Mutating an antibody Fv against a regulator of ribonuclease activity B domain

The target was a regulator of ribonuclease activity B domain-containing protein from Pseudomonadota, or possibly a single domain of it. Its binding site spanned helices and adjoining loops, where hydrophobic side chains lay among charged ones, many of them acidic.

Target sequence: MLRDYSQFPDDENGGVLWGMDQDGDDLEIPREMDFSVIFPSEEGALKFATQLLRDGQKVSFAPYEGNAELPWQVQAHPFMVPTHENITGYEEELAKAAKLFGGRNDGWGCVSQCALPE

Starting Fv: VH: QITLKESGPTLVKPTQTLTLTCTFSGFDSILSSPNVSWIRQPPGKALEWLALINFRGGKSNNPSLKSRLTVTKDTSKNQVVLTMTNMDPVDTATYYCARDFFFGYLGYWGQGTLVTVSS VL: DIQMTQSPSSLSTSVGDRVTITCRASQGVYRALAWYQQKPGKAPKLLIYEASKLQSGVASRFSGSGSGTDFTFTISSLQPEDVATYFCQQTYRPPYTFGQGTKLEIK

Structure prediction before any mutation:
Amino acid sequence: MLRDYSQFPDDENGGVLWGMDQDGDDLEIPREMDFSVIFPSEEGALKFATQLLRDGQKVSFAPYEGNAELPWQVQAHPFMVPTHENITGYEEELAKAAKLFGGRNDGWGCVSQCALPE
Amino acid sequence: QITLKESGPTLVKPTQTLTLTCTFSGFDSILSSPNVSWIRQPPGKALEWLALINFRGGKSNNPSLKSRLTVTKDTSKNQVVLTMTNMDPVDTATYYCARDFFFGYLGYWGQGTLVTVSS
Amino acid sequence: DIQMTQSPSSLSTSVGDRVTITCRASQGVYRALAWYQQKPGKAPKLLIYEASKLQSGVASRFSGSGSGTDFTFTISSLQPEDVATYFCQQTYRPPYTFGQGTKLEIK
């Protein structure tokens, strides 16, 4: 059997990473990631983004149309090897921080390398 | 502003165990459990990476030091502790803690503390 | 372990000169490489991460390039305050090893 559950645990992130591996993505290659966090107010989103910038984290900020109640998006763009531990751990830290400003996580990806259209 | 500060003894006798504490203050930081690395530098020599403890408590030690190293984290006190057993005069160095922004590069460093190992 | 070898080990040049320091990894590290400046008696300061990205607050005369095994650090026009020892570090996998350092002085 090809799936190693220690590398690709049976959870949402493990499934996504397994799918990326099966699609030919070389997961040992470090890359810039996109972690999305969405907020109900512009002020909360900007405060969150400012704190990430103080930590030296590359970020982007934009309106978000995918949720009318949470219309402000901040993305964090860390450079990492996309292991399950790195991704899940970073998501957990973002979720804790986002709560301080009314936000919540909205997923992650490697925009240009992870989302190949069929 | 994020700061890190090393504390512990500055003089240790051969064979003793060194315990160093890194205290970080980060009321500006929203990442509650940063990755922390320990690095040392013998006087006039190169930097040597010793160990890391990540945000989830996972550890990585420099294999050249075998099992002499232990790193622990007390998130309630914003502290990371390095323990190094069986100290020898060749371990005389300035010891730094540094914040690892999630992938090994070290954006924030403490001032360092010189530890001399001598009888 | 991934060994990092810097060249040269020391360098003495004049203010305004272009300075080039190289770093070679014993195996490929992609772009996972950082450069640090250390002045006497001080902790290292991160200048460049991800091979070529400038850390916030770092002067634009500093730059880095390379990927895989061969990396270059450049100061485009040396200033008196740039007298320091410079280290590379691979940030791909533990142990996150450093180069032996390059001591830079003004003639």

All structures and binding effects here were computed and would need confirming by experiment. The prefixes H: and L: mark the antibody's heavy and light chains, and unprefixed residues belong to the target. Numbering is sequential along each chain. Each candidate was built on and compared with the baseline, the best design up to that point.

1. The first candidate changed H:Phe55 to Ser and L:Ala32 to Lys, and predicted binding was far weaker. H:Phe55 in CDR-H2 had rested against Gly89, while L:Ala32 in CDR-L1 had only grazed Phe79. The variant could not be placed reliably on the target, so its contacts offered no explanation.

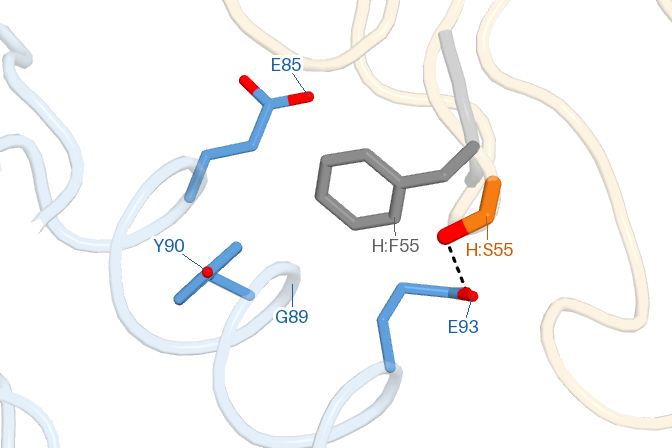
H:Phe55 to Ser is shown near Glu85, Gly89, Tyr90 and Glu93, with the old side chain gray, the new one orange and target residues blue. Dashes in these pictures mark polar contacts in a single prediction; the text goes by what most predictions agree on, which may be fewer bonds.

2. Mutating H:Asn35 to Arg in CDR-H1 had a positive predicted effect. The asparagine had made no lasting contact, whereas arginine hydrogen-bonded to Asn86 on a target helix, probably thanks to its longer reach. In CDR-H3, H:Phe102 shifted from Met80 and Asn86 to Gly56 and Gln57, and H:Arg99 lost its salt bridge to Asp55. This candidate became the baseline.

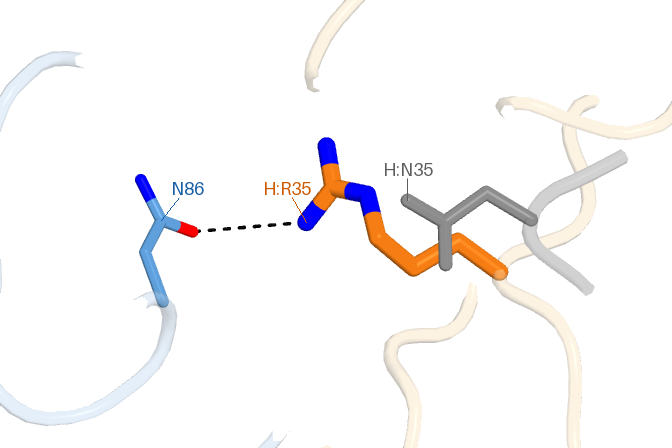
H:Asn35 to Arg is shown beside target Asn86.

3. With H:Ile30 to Met and L:Arg31 to Leu, predicted binding became much weaker. In CDR-H1, isoleucine had nestled against Phe48, Gln51, Leu52 and Ala97. Methionine kept only Leu52 and Ala97, and H:Ser33 lost its backbone hydrogen bond to Glu93. The light-chain position skimmed Phe79 before and after, so losing the branched isoleucine's fit seemed the likelier cause, though it was not tested alone.

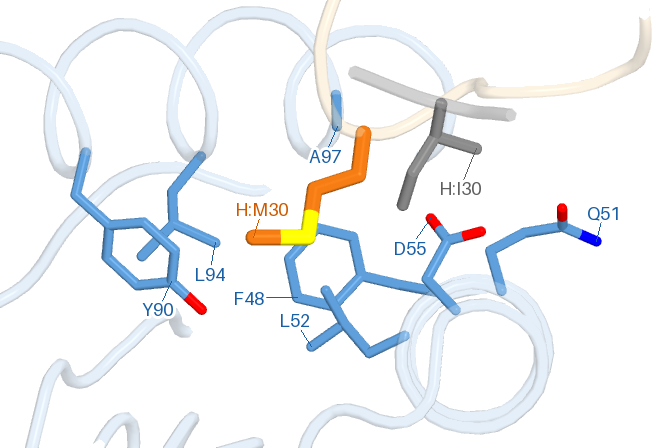
H:Ile30 to Met is shown among target residues including Phe48, Gln51, Leu52 and Ala97.

4. Combining H:Leu31 to Phe with L:Arg93 to Lys gave stronger predicted binding. Leucine had packed against Glu93, and the larger ring also reached Leu52, Tyr90 and Leu94. Its neighbor H:Ile30 gained a backbone hydrogen bond to Asp55. In CDR-L3, lysine preserved the salt bridge to Glu28. Fuller hydrophobic packing was a plausible reason for the gain, but the mutations were not separated, and both entered the baseline.

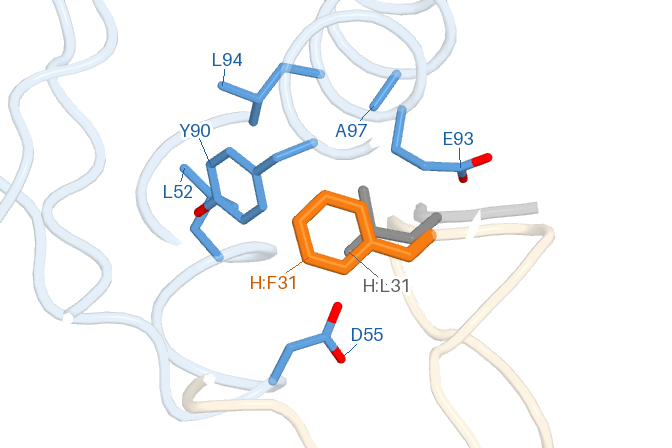
H:Leu31 to Phe is shown with target Leu52, Tyr90, Glu93 and Leu94.

5. The predicted effect of H:Phe31 to His with H:Asn54 to Gly was strongly negative. Histidine exchanged the phenyl ring's packing for a hydrogen bond to Asp55. In CDR-H2, glycine gave up hydrogen bonds to Glu85 and Asn86. The salt bridge from H:Asp28 to Arg54 and the backbone bond from H:Ile30 to Asp55 also disappeared. The new polar contact apparently could not repay these combined losses.

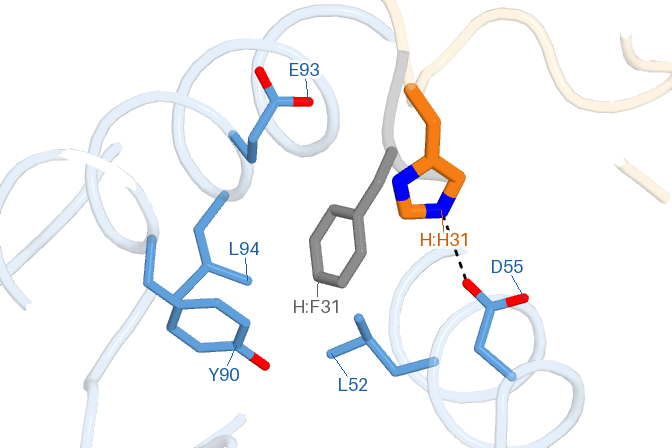
H:Phe31 to His is shown with target Leu52, Asp55, Tyr90, Glu93 and Leu94.

6. Changing H:Gly58 to Ser and H:Tyr105 to Pro made predicted binding stronger. Serine in CDR-H2 hydrogen-bonded to Glu85, which glycine had scarcely reached, while proline in CDR-H3 gave up the tyrosine's packing against Phe79. H:Phe101 moved from Asp55 to Gly56, H:Phe102 left Gly56, and H:Asn54 lost its bond to Asn86. A hydroxyl suited to the carboxylate, a stiffer loop or both may have helped. Both mutations were carried forward.

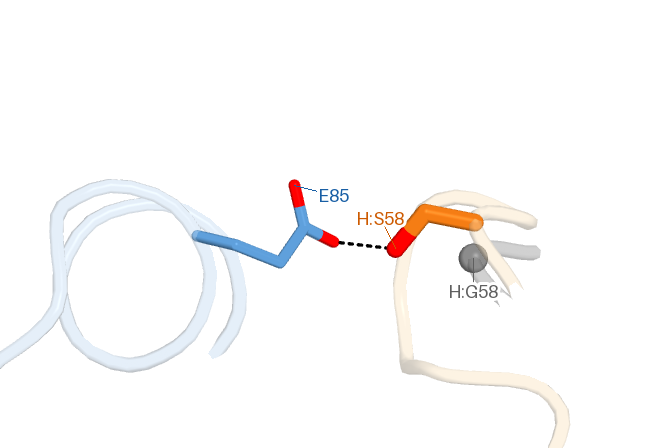
H:Gly58 to Ser is shown beside target Glu85.

7. A candidate carrying H:Asp28 to Glu and L:Ala32 to Leu had weaker predicted binding. Both original residues had lain at the fringe of the interface. Glutamate now formed a salt bridge with Arg54, leucine packed against Pro30 and Phe79, and H:Arg56 gained a salt bridge to Glu85. L:Tyr92 lost its packing against Pro30, but contacts were mostly gained and did not readily explain the result.

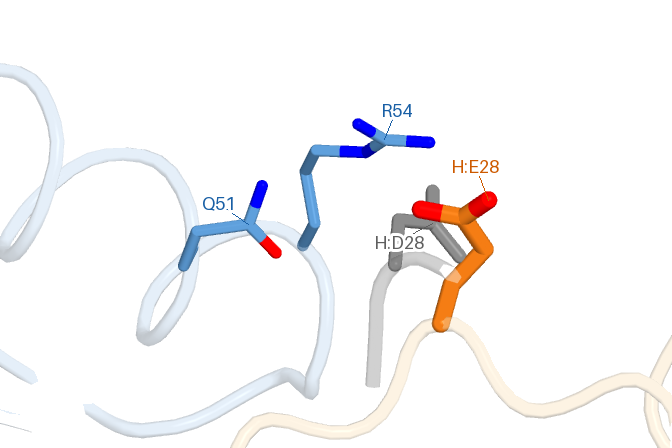
H:Asp28 to Glu is shown with target Gln51 and Arg54.

8. Together, L:Glu50 to Asp and L:Tyr92 to Ile had a large negative predicted effect. The shorter aspartate in CDR-L2 no longer rested on Phe79. In CDR-L3, isoleucine retained Pro30 but lost Val81 and the tyrosine's hydrogen bonds to the side chain and backbone of Glu28. Reduced reach and the missing hydroxyl could both have contributed.

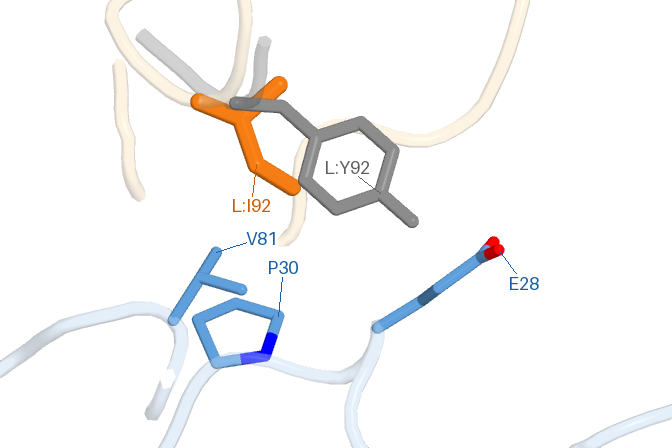
L:Tyr92 to Ile is shown with target Glu28, Pro30 and Val81.

9. On its own, H:Asp28 to Glu left predicted binding essentially unchanged, and the baseline stood. Aspartate had brushed Gln51 and Asp55, and glutamate held no steady contact. This suggested that the loss in candidate 7 came from L:Ala32 to Leu, alone or in combination, perhaps through crowding near Pro30.

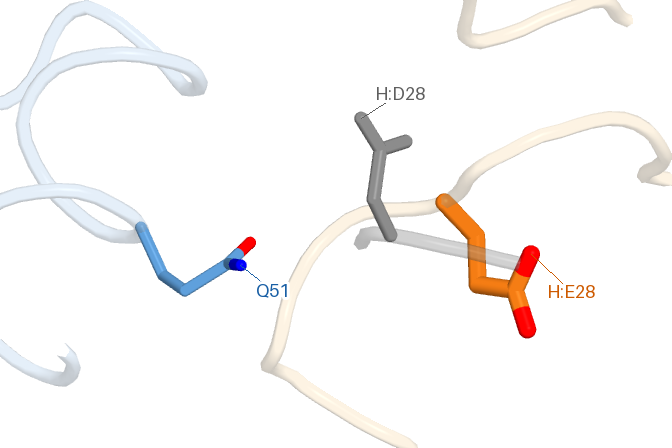
H:Asp28 to Glu is shown near target Gln51.

10. The single mutation L:Tyr30 to Glu made predicted binding far weaker. This CDR-L1 tyrosine had covered Ile29 and Pro30 in a target loop, whereas glutamate made only glancing contact with Pro30 and Phe79. L:Tyr92 also lost its bonds to Glu28, and L:Glu50 left Phe79. A carboxylate probably suited this nonpolar patch poorly, especially with the acidic Glu28 nearby.

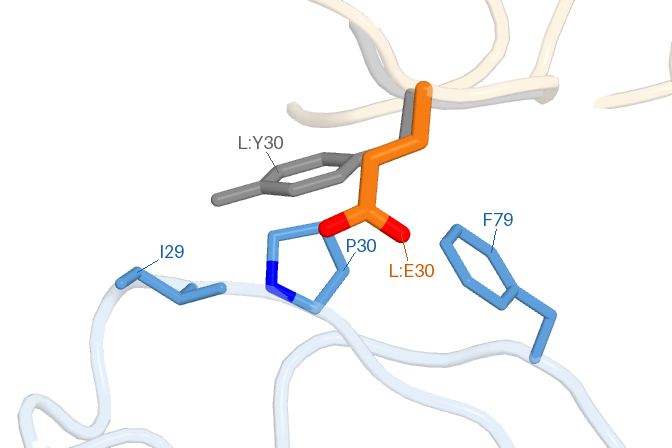
L:Tyr30 to Glu is shown with target Ile29, Pro30 and Phe79, the old binder overlaid on the new pose.

11. For H:Phe31 to Arg with H:Ser33 to Tyr, the predicted effect was sharply negative. Phenylalanine had lain against the target helices, and H:Ser33 had made a backbone hydrogen bond to Glu93. No dependable model of the complex emerged, so a charge on a hydrophobic patch or crowding by tyrosine remained conjectures.

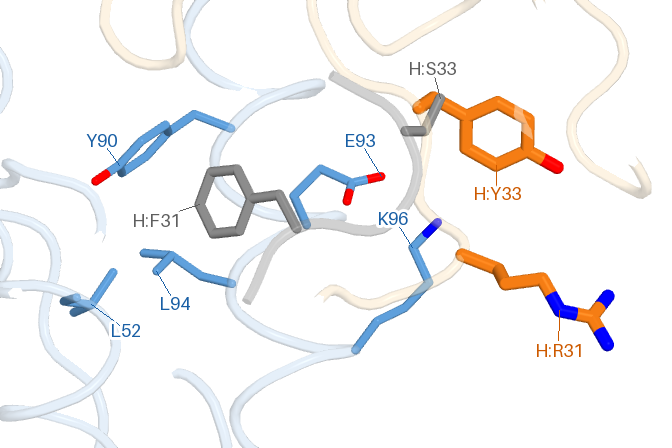
H:Phe31 to Arg and H:Ser33 to Tyr are overlaid on the earlier design's pose, near target Leu52, Tyr90, Glu93, Leu94 and Lys96.

12. Pairing H:Phe31 to Lys with H:Tyr108 to His gave much weaker predicted binding. Lysine abandoned the ring's contacts and merely grazed Lys96, while H:Ile30 came away from Phe48, Gln51 and Leu52. The CDR-H3 position was marginal to the interface with either residue. Disrupted CDR-H1 packing was therefore the more plausible cause, and a restored salt bridge from H:Arg99 to Asp55 did not compensate.

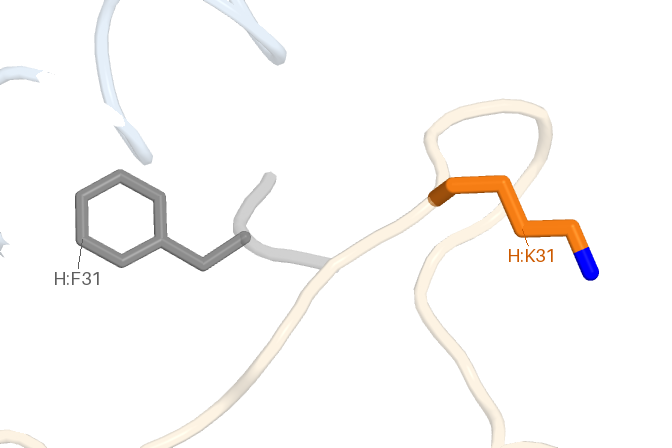
H:Phe31 to Lys is shown with the old binder overlaid on the new pose and no target residue near enough to draw.

13. After H:Phe103 to Leu and L:Tyr30 to Val, predicted binding was far weaker. In CDR-H3, leucine kept Met80 and Asn86 but lost Pro78 and Tyr90. Valine kept Pro30 but lost Ile29, and L:Tyr92 lost a hydrogen bond to Glu28. Both replacements were hydrophobic, which suggested that aromatic size and shape mattered at one or both positions.

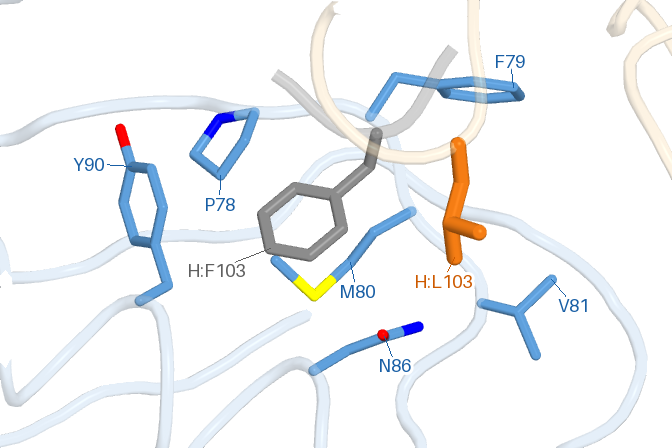
H:Phe103 to Leu is shown among target residues including Pro78, Met80, Asn86 and Tyr90.

14. Mutating H:Ser29 to Lys and L:Glu50 to Trp had a negative predicted effect. The CDR-H1 position traded a faint contact with Asp55 for one with Gln51, and tryptophan packed against Phe79 as glutamate had. H:Ile30 lost its backbone bond to Asp55, while H:Arg99 regained its salt bridge there and other CDR-H3 contacts shifted. These mixed changes pointed to no clear cause.

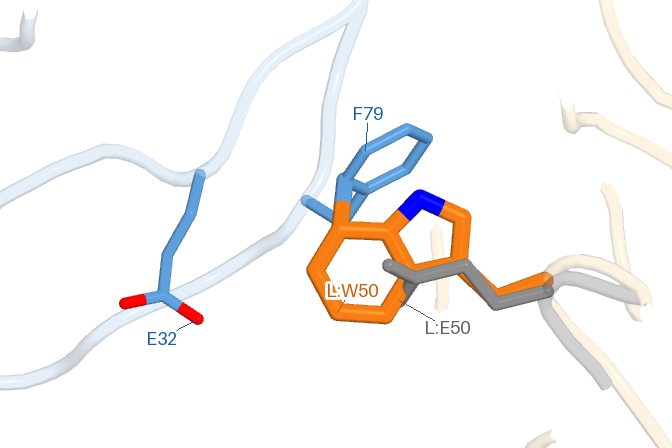
L:Glu50 to Trp is shown with target Glu32 and Phe79.

The best design was candidate 6, whose predicted binding was far stronger than that of the starting Fv and whose interface was modelled with confidence. It carried H:Leu31 to Phe, H:Asn35 to Arg, H:Gly58 to Ser, H:Tyr105 to Pro and L:Arg93 to Lys.

Final Fv: VH: QITLKESGPTLVKPTQTLTLTCTFSGFDSIFSSPRVSWIRQPPGKALEWLALINFRGSKSNNPSLKSRLTVTKDTSKNQVVLTMTNMDPVDTATYYCARDFFFGPLGYWGQGTLVTVSS VL: DIQMTQSPSSLSTSVGDRVTITCRASQGVYRALAWYQQKPGKAPKLLIYEASKLQSGVASRFSGSGSGTDFTFTISSLQPEDVATYFCQQTYKPPYTFGQGTKLEIK

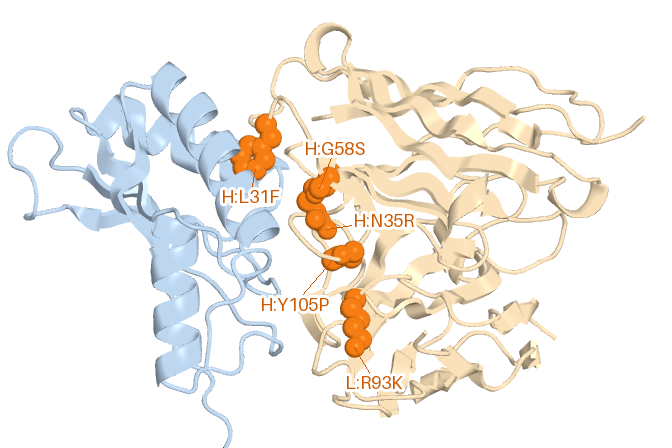
The final complex is shown with the target pale blue, the binder pale orange and the side chains that differ from the start as orange spheres.

The predictions favored a binder that covered the target's hydrophobic patches with closely fitting side chains. Branched H:Ile30 and aromatic H:Phe31 occupied the helical surface around Phe48, Leu52, Tyr90 and Leu94. H:Phe55 lay over Gly89, and H:Phe101, H:Phe102 and H:Phe103 spread from Gly56 to Met80 and Tyr90. On the target loops, L:Tyr30 and L:Tyr92 packed against Pro30, and L:Glu50 reached Phe79.

Around this packing, the favored design gave the target's acids polar partners: H:Ser58 for Glu85, H:Arg56 for Glu92, L:Tyr92 for Glu28, and backbone bonds from H:Ser32 and H:Ser33 to Glu93. H:Arg35 was also favored, although its bond to Asn86 did not persist in the final model. The predictions argued against an acid in place of L:Tyr30. On the less direct evidence of paired mutations, they also disfavored polar or charged replacements for H:Phe31, methionine for H:Ile30, added bulk at L:Ala32, and smaller aliphatic side chains in place of H:Phe103, L:Tyr30 or L:Tyr92.